# Substitutions in an antibody Fv against a DnaJ domain-containing protein

The target, a DnaJ domain-containing protein from Bacilli: MNNTEFYDRLGVSKNASPDEIKKAYRKLSKKYHPDINKDPGAEDKYKEVQEAYETLSDPQKRSAYYQYGPA

The starting Fv: VH: EVQLVESGPALVKPTQTLTLTCSFSGFSLSTSNLGISWIRQPPGKALEWLALINLDDIYPYITYSSSLKTRLTISKDTSKSQVVLTMTNMDPVDTATYYCAREFRDEDTRRPGFDLWGRGTLVTVSS VL: QPVLTQPPSASGTPGQRVTISCSGSSSNKNVIGISWYQQVPGTAPKLLIYGNSKRPSGVPDRFSGSKSATSASLAISGLQSEDEADYYCAAVIYGSKVTHVFGGGTKLTVL

Predicted complex (target, then binder):
């Protein structure tokens, strides 16, 4: 089964490089930052972006996500 | 035909480092859903998981028992179809049968099981 | 330090249904992927159940597994004398790293 949820949250492919993941994270983090974006649901989106980046930016966590899926 | 075979010393003195080799055969190394674990069992006692290394080099993954991680190192040489475990500072309480076991992960759910086991090798730690 | 707790022993007579429980510590972030193993004395363990309830090829359907939020159960229906063995549950623990833990084992006696 494809474990693509975190990649989808960042809008990147599952083959994305560390640089592509970092760039997407920075863009989305600014877009949904609670100080800037007051739309309903922005804070939840911000948290989802943080969770995806925490996993995909660490090679060991990215491998565990590949091997076992999300928790 | 498909098998895992443990090898290593039967007797180790306290404080020495144990090195165990798991030789595997009869299954494809291109399968990305497989790993090798070491699991031990002291005589008459429960199974204890020690370490895992996946066989896929695209997303390498190594994990250790939290209580023993400072004493354990797992590595692989896929060209030799081998996985090696080292365990430092051996003590008589580490006397056990040591198994290597293959972990597979379900293609759909990714939930794992140890579907293939070696027969085990008894390691006695004694003066 | 995750712990899986099993009763140390269980028993039944041929033809009966026996269940063996496996309870996890709630202190772990996430306990996922329960598997069950049969070990006949003097032999290596054999996989009976993975993914909480799935049977690998070759395991009789009288072995079944189930899981609730905090515990898992192995059921053996139509108990047979060759089922006398030690039974272990194992879980995947999702934390900073993925780890595995075995339960303490249950010795099943068949009368």
């Amino acid at each position: 089964m494809n474990n693509t949820e975190f990649y989808d949250r960042l809008g990147v492919s599952k083959n994305a490089s560390p640089d592509e993941i970092k760039k997407a994270y920075r863009k989305l983090s600014k877009k949904y930052h609670p100080d800037i974006n007051k739309d309903p649901g922005a804070e939840d989106k911000y948290k989802e972006v943080q969770e995806a980046y925490e996993t995909l930016s660490d090679p060991q966590k990215r491998s565990a996500y590949y091997q076992y899926g999300p928790a | 035909e498909v098998q895992l075979v443990e090898s290593g010393p039967a007797l180790v003195k306290p404080t020495q480092t144990l090195t165990l080799t798991c030789s595997f055969s009869g299954f494809s190394l291109s399968t990305s859903n497989l790993g090798i674990s070491w699991i031990r069992q002291p005589p008459g006692k429960a199974l204890e998981w020690l370490a895992l290394i996946n066989l896929d080099d695209i997303y390498p993954y190594i994990t250790y028992s939290s209580s023993l991680k400072t004493r354990l190192t797992i590595s692989k040489d896929t060209s030799k179809s081998q996985v090696v475990l080292t365990m430092t500072n051996m003590d008589p309480v580490d006397t056990a049968t040591y198994y290597c076991a293959r972990e597979f992960r379900d293609e759909d759910t990714r939930r794992p099981g140890f579907d293939l086991w070696g027969r085990g090798t008894l390691v006695t730690v004694s003066s | 330090q995750p712990v899986l707790t099993q009763p140390p022993s269980a028993s039944g007579t041929p033809g009966q249904r026996v269940t063996i429980s496996c309870s996890g510590s709630s202190s772990n972030k996430n306990v996922i992927g329960i598997s069950w193993y049969q070990q006949v004395p003097g032999t290596a363990p054999k996989l009976l159940i993975y993914g909480n309830s799935k049977r690998p090829s070759g395991v009789p359907d009288r072995f079944s597994g189930s899981k609730s939020a905090t515990s898992a159960s192995l059921a053996i229906s139509g108990l047979q004398s060759e089922d006398e063995a030690d039974y272990y549950c194992a879980a995947v623990i999702y934390g900073s790293k993925v780890t595995h833990v075995f339960g303490g084992g249950t010795k099943l006696t068949v009368l």

The site combines the target's helical stretch from P59 to Y68, its tail G69 to A71, and its N-terminus. The starting Fv meets it through CDR-H2, CDR-H3 and CDR-L3. Numbering is sequential along each chain; binder residues are marked VH or VL, and unmarked residues are the target's.

Every structure and outcome here is computed, not measured. Each step is compared with the baseline, the best design so far.

## Step 1: VH R105Q

Problem: With budget only for predicted gains in binding, does VH R105Q qualify?

Solution: It doesn't; predicted binding is flat. In CDR-H3, the arginine hydrogen-bonds to Q67 and packs against Q67 and Y68. The shorter glutamine keeps only Y68, but VH N33 picks up Y66 and Q67, perhaps compensating. The baseline stands.

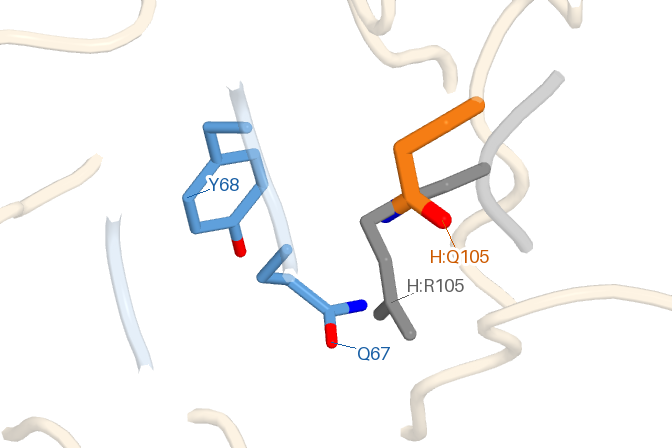
VH R105Q near Q67 and Y68, with the old side chain gray, the new one orange and target residues blue. Dashes in these pictures mark polar contacts in a single prediction; the text goes by what most predictions agree on, which may be fewer bonds.

## Step 2: VH R110L

Problem: Where does VH R110L stand against the baseline in predicted binding?

Solution: Level with it, so the arginine stays. Leucine preserves this CDR-H3 position's packing on Y68 but cannot donate the hydrogen bond to the Q67 backbone. That bond seems dispensable.

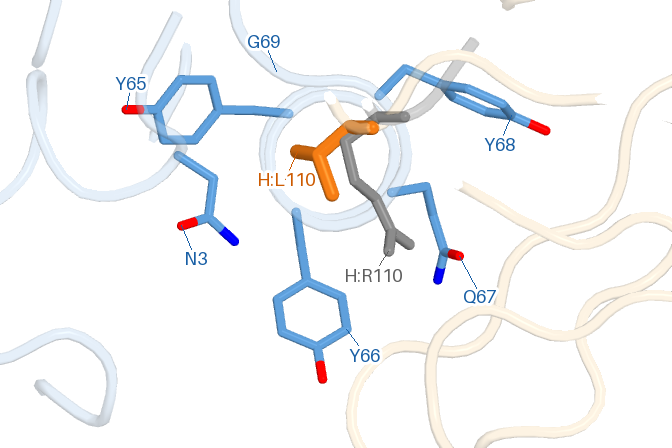
VH R110L beside target residues Y65 to G69 and N3.

## Step 3: VH N33Q/N54F/T109V

Problem: Is the Fv predicted to bind better with VH N33Q/N54F/T109V?

Solution: Yes, better, and this becomes the baseline. In CDR-H2, VH F54 spreads over S63, Q67 and Y68, where asparagine reached only Q67. Two previously idle positions engage: VH Q33 in CDR-H1 meets Y66 and Q67, and VH V109 in CDR-H3 meets M1 and N3. Broader packing plausibly outweighs the hydrogen bonds that VH R105 and VH R110 lose, though no single substitution can claim the gain.

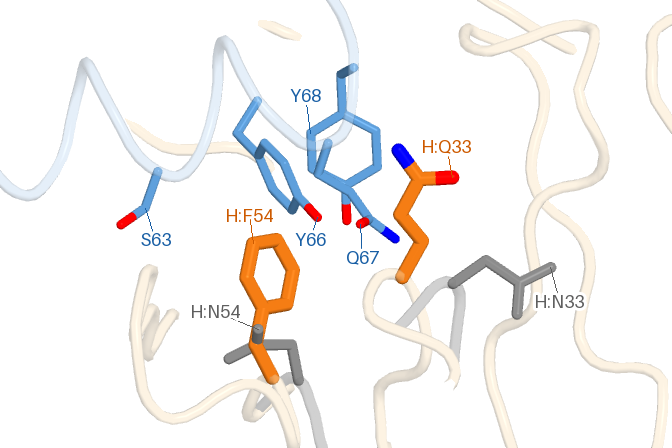
VH N54F and VH N33Q with S63, Y66, Q67 and Y68.

## Step 4: VH S32T/Y59W, VL V98L

Problem: Would VH S32T/Y59W with VL V98L strengthen the modelled grip?

Solution: No, the modelled grip weakens, and all three are dropped. VH S32 in CDR-H1 hydrogen-bonds to Y66, which threonine only grazes. In CDR-H2, VH W59 still packs on R62, S63 and Y66 but loses the tyrosine's hydrogen bonds to K14 and S63. VL L98 in CDR-L3 touches Y68 as valine does. The extra bulk may be costing polar contacts.

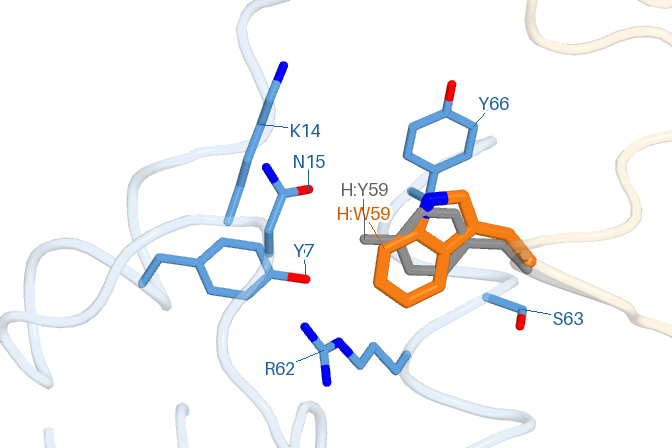
VH Y59W among K14, R62, S63 and Y66.

## Step 5: VH I58S/R110G, VL Y94R

Problem: Is the Fv a worse predicted binder after VH I58S/R110G with VL Y94R?

Solution: No, it is predicted to bind better, and all three carry forward. In CDR-L3, VL R94 gives up the tyrosine's contact with Y68 but keeps A64, P70, A71 and the hydrogen bond to the G69 backbone. Its charge may suit the chain's acidic end. VH position 58 has no steady contact either way, and glycine removes the glancing touches of VH R110. Elsewhere, VH R105 and VH E107 gain hydrogen bonds to the M1 backbone, and VH I62 to Q60, so the loops may have resettled favorably.

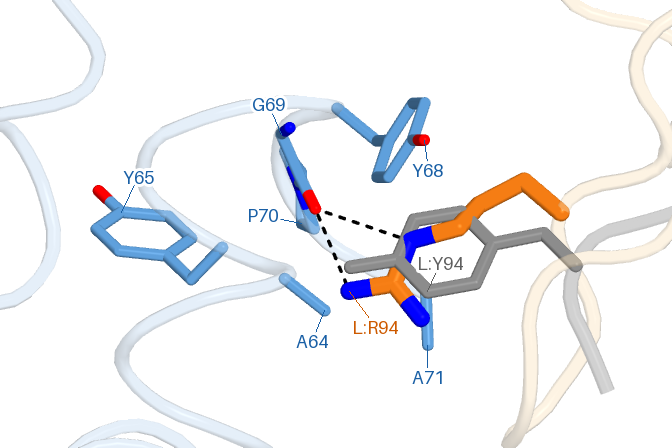
VL Y94R with A64 and the stretch from Y68 to A71.

## Step 6: VH Y59K/D108E, VL K97R

Problem: Does VH Y59K/D108E with VL K97R earn a place in a budget reserved for improvements?

Solution: It doesn't; predicted binding falls steeply, and the baseline stays. Lysine at VH 59 abandons the tyrosine's packing on Y66. VL R97 preserves the lysine's hydrogen bond to Q60, and VH E108 gains a backbone bond to M1, while VH I62 and VH R105 lose their bonds to Q60 and M1. The missing ring is a reasonable suspect, but is not tested alone.

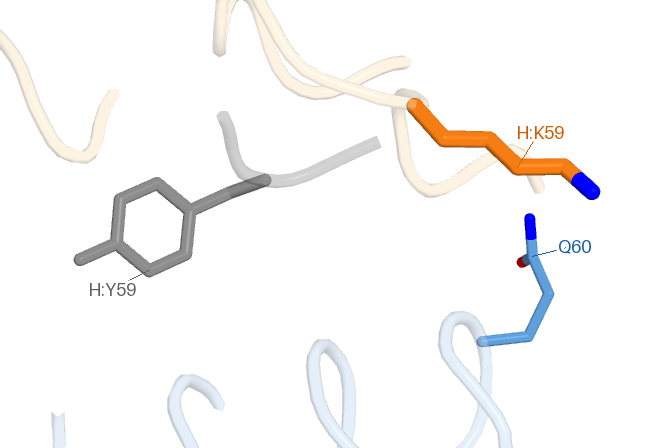
VH Y59K near Q60, with the old binder laid onto the new pose.

## Step 7: VH L34F/Y59L/R111L

Problem: Where do the predictions place VH L34F/Y59L/R111L relative to the baseline?

Solution: Far behind, so it is discarded. VH L59 leaves Y66 and only brushes P59. In CDR-H3, VH L111 loses the arginine's packing on Q67 and Y68. VH position 34 makes no steady contact with either side chain. Losing two neighboring holds on the helix probably explains much of the drop.

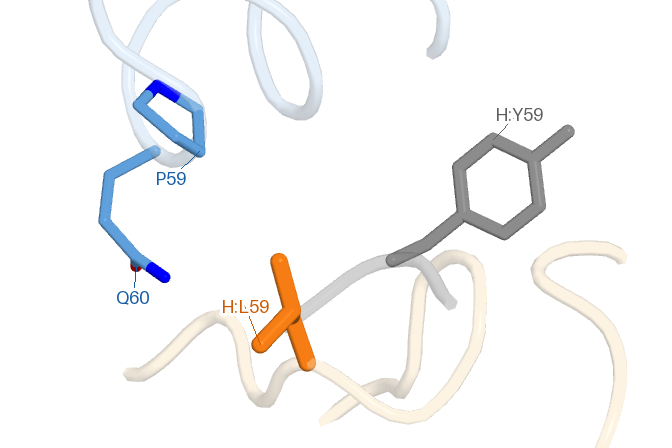
VH Y59L near P59 and Q60, with the old binder laid onto the new pose.

## Step 8: VH R111F

Problem: Does the modelled Fv bind better with VH R111F alone?

Solution: No, it is predicted to bind worse, and arginine stays. Phenylalanine, like leucine before it, keeps no steady contact with Q67 or Y68. This position apparently needs arginine's flexible reach and polar tip, which hydrophobic bulk cannot supply.

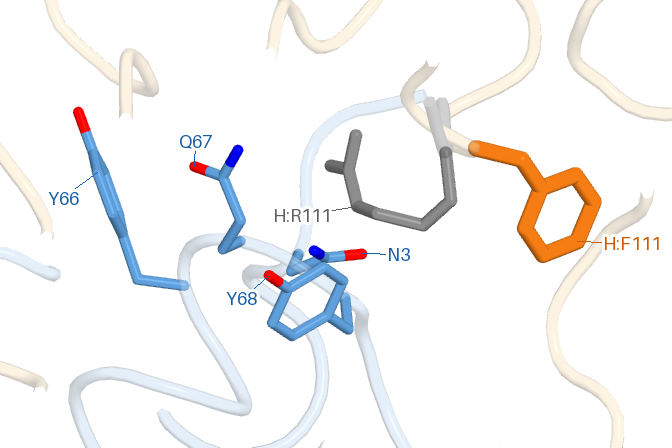
VH R111F with N3, Y66, Q67 and Y68.

## Step 9: VH Y59L/R105S/E107D

Problem: Would VH Y59L/R105S/E107D tighten the predicted grip?

Solution: No, the predicted grip loosens, and the baseline holds. This time VH L59 does pack on Y66, and on S63. VH S105 still engages Q67 but loses the arginine's hydrogen bonds to M1 and Y66, while VH D107 loses the glutamate's backbone bond to M1. Releasing the target's N-terminus may be the cost.

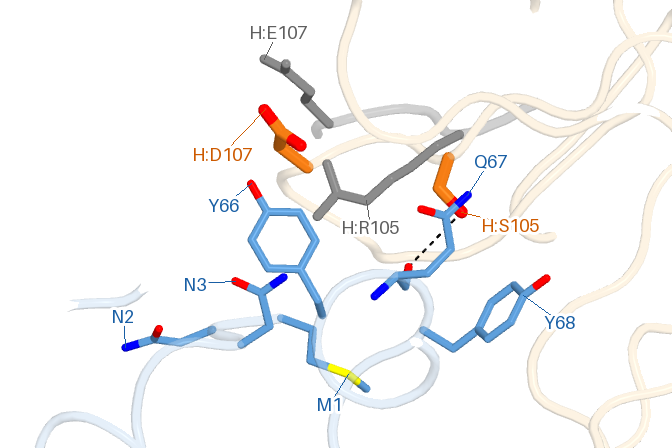
VH R105S and VH E107D with M1 to N3 and Y66 to Y68.

## Step 10: VH D106L

Problem: Is the Fv expected to be a worse binder after VH D106L?

Solution: Yes, it is expected to bind worse, so aspartate stays. The aspartate only skims M1, and leucine makes no steady contact. Next door, VH E107 loses its backbone bond to M1, suggesting that the aspartate helps shape CDR-H3.

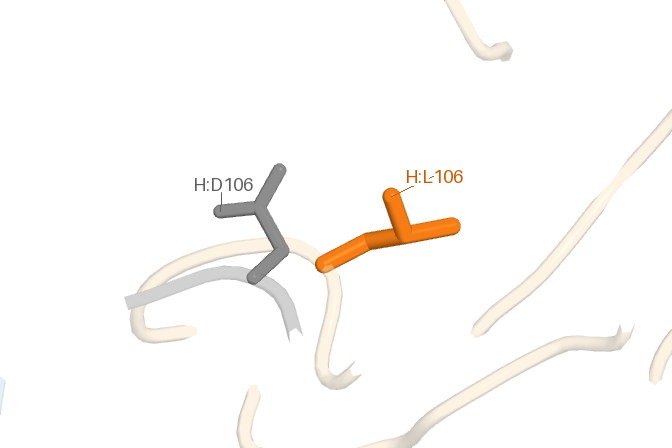
VH D106L, with no target residue close enough to draw.

## Step 11: VH Y61H/D106E, VL V98P

Problem: If only predicted improvements are funded, does VH Y61H/D106E with VL V98P qualify?

Solution: It doesn't; predicted binding drops sharply, and the variant is set aside. In the baseline, VH Y61 packs on Q60 and A64, VH D106 skims M1, and VL V98 packs on Y68. The variant cannot be placed reliably on the target, so its contacts are unknown. A smaller ring or a proline-constrained CDR-L3 could be responsible.

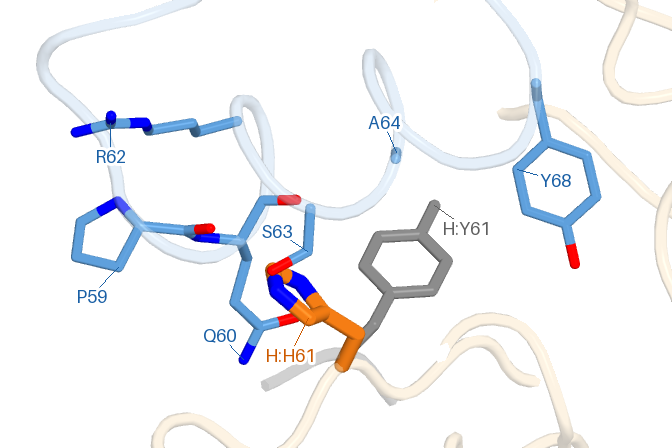
VH Y61H near Q60, A64 and Y68, with the variant laid onto the earlier design's pose.

## Step 12: VH D108Y

Problem: How does VH D108Y compare with the baseline in computed binding?

Solution: It falls behind and is not kept. Aspartate and tyrosine alike only graze M1, so the ring adds no real packing. Hydrogen bonds shift elsewhere, with VH I62 losing Q60 and VH E103 gaining Q67, but the contacts give no clear cause.

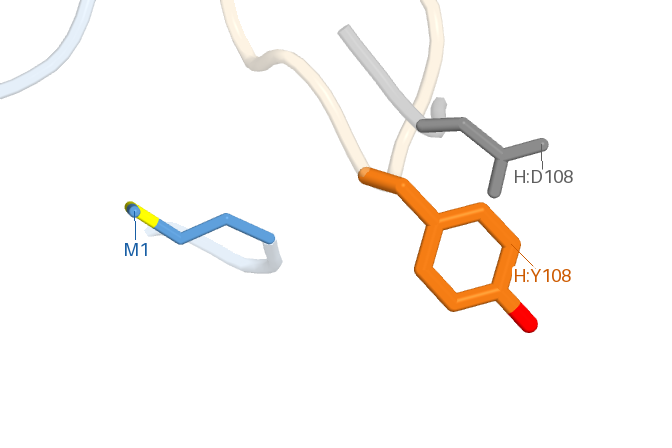
VH D108Y beside M1.

## Step 13: VL H100F

Problem: Is binding predicted to be better with VL H100F?

Solution: Yes, better, and this is the new baseline. Both histidine and phenylalanine sit at the fringe of Y68, so the contacts do not explain the gain. A more hydrophobic ring might steady CDR-L3 around that tyrosine.

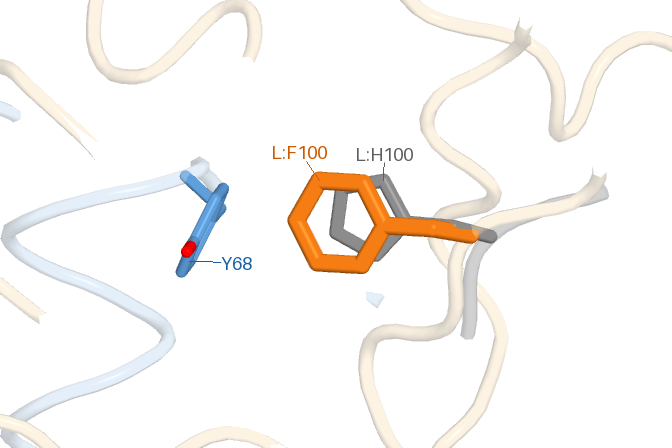
VL H100F beside Y68.

## Step 14: VH S58E/P60G/D108E

Problem: Would VH S58E/P60G/D108E strengthen the computed hold on the target?

Solution: No, the computed hold weakens, and the baseline remains. In CDR-H2, VH P60 packs on P59 and hydrogen-bonds through its backbone to S63; glycine offers only a backbone bond to Q60. VH E58 loses the serine's faint touch on S63, and VH position 108 still grazes M1. Glycine may leave the loop too flexible.

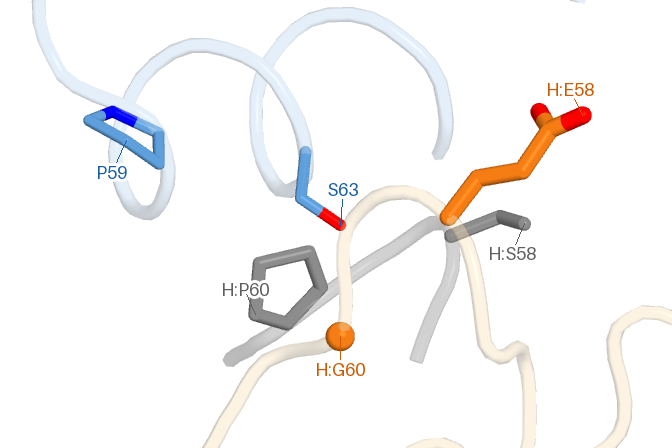
VH P60G and VH S58E with P59 and S63.

## Step 15: VH F54S/R105H, VL R94M

Problem: Is the Fv a poorer predicted binder after VH F54S/R105H with VL R94M?

Solution: Yes, predicted binding is far worse, and none is kept. VH S54 loses the phenylalanine's packing on Q67 and Y68. VH H105 trades M1 for Q67. VL M94 retains only A71, giving up A64, P70 and the hydrogen bond to G69. Several holds loosen together, so the blame cannot be divided.

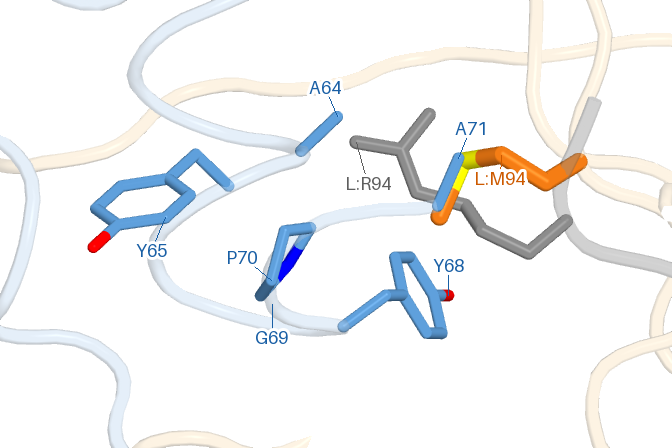
VL R94M with A64 and the stretch from Y68 to A71.

## What this target wants from a binder

The best design comes from step 13 and carries VH N33Q/N54F/I58S/T109V/R110G with VL Y94R/H100F. It is predicted to bind far better than the start, with moderate confidence in the modelled interface.

Its sequence: VH: EVQLVESGPALVKPTQTLTLTCSFSGFSLSTSQLGISWIRQPPGKALEWLALIFLDDSYPYITYSSSLKTRLTISKDTSKSQVVLTMTNMDPVDTATYYCAREFRDEDVGRPGFDLWGRGTLVTVSS VL: QPVLTQPPSASGTPGQRVTISCSGSSSNKNVIGISWYQQVPGTAPKLLIYGNSKRPSGVPDRFSGSKSATSASLAISGLQSEDEADYYCAAVIRGSKVTFVFGGGTKLTVL

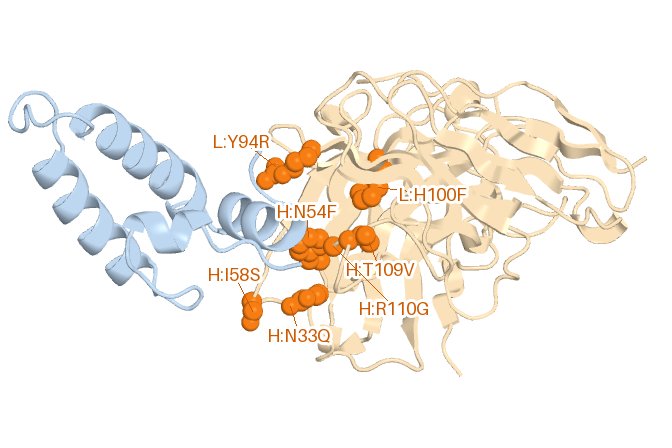
The final complex, with the target pale blue, the binder pale orange and side chains changed from the start as orange spheres.

The predictions favor enclosing Y68. VH F54, VL I32, VL V92 and VL V98 supply hydrophobic packing, while VH E103 and VH R111 add hydrogen bonds. Single substitutions support arginine at VH 111 and phenylalanine at VL 100.

Along the helix, they favor rings: VH Y59 on S63 and Y66, VH P60 on P59, and VH Y61 on Q60 and A64, though these are only ever changed alongside other positions. Polar contacts secure the edges, with VL R94 at the tail, VL K97 and the VH I62 backbone at Q60, and VH R105 and the VH E107 backbone at M1.

The predictions argue against swapping VH R111 for a hydrophobic residue, stripping rings from CDR-H2, or replacing VH D106 or VH D108 with bulky side chains, even though those aspartates hardly touch the target.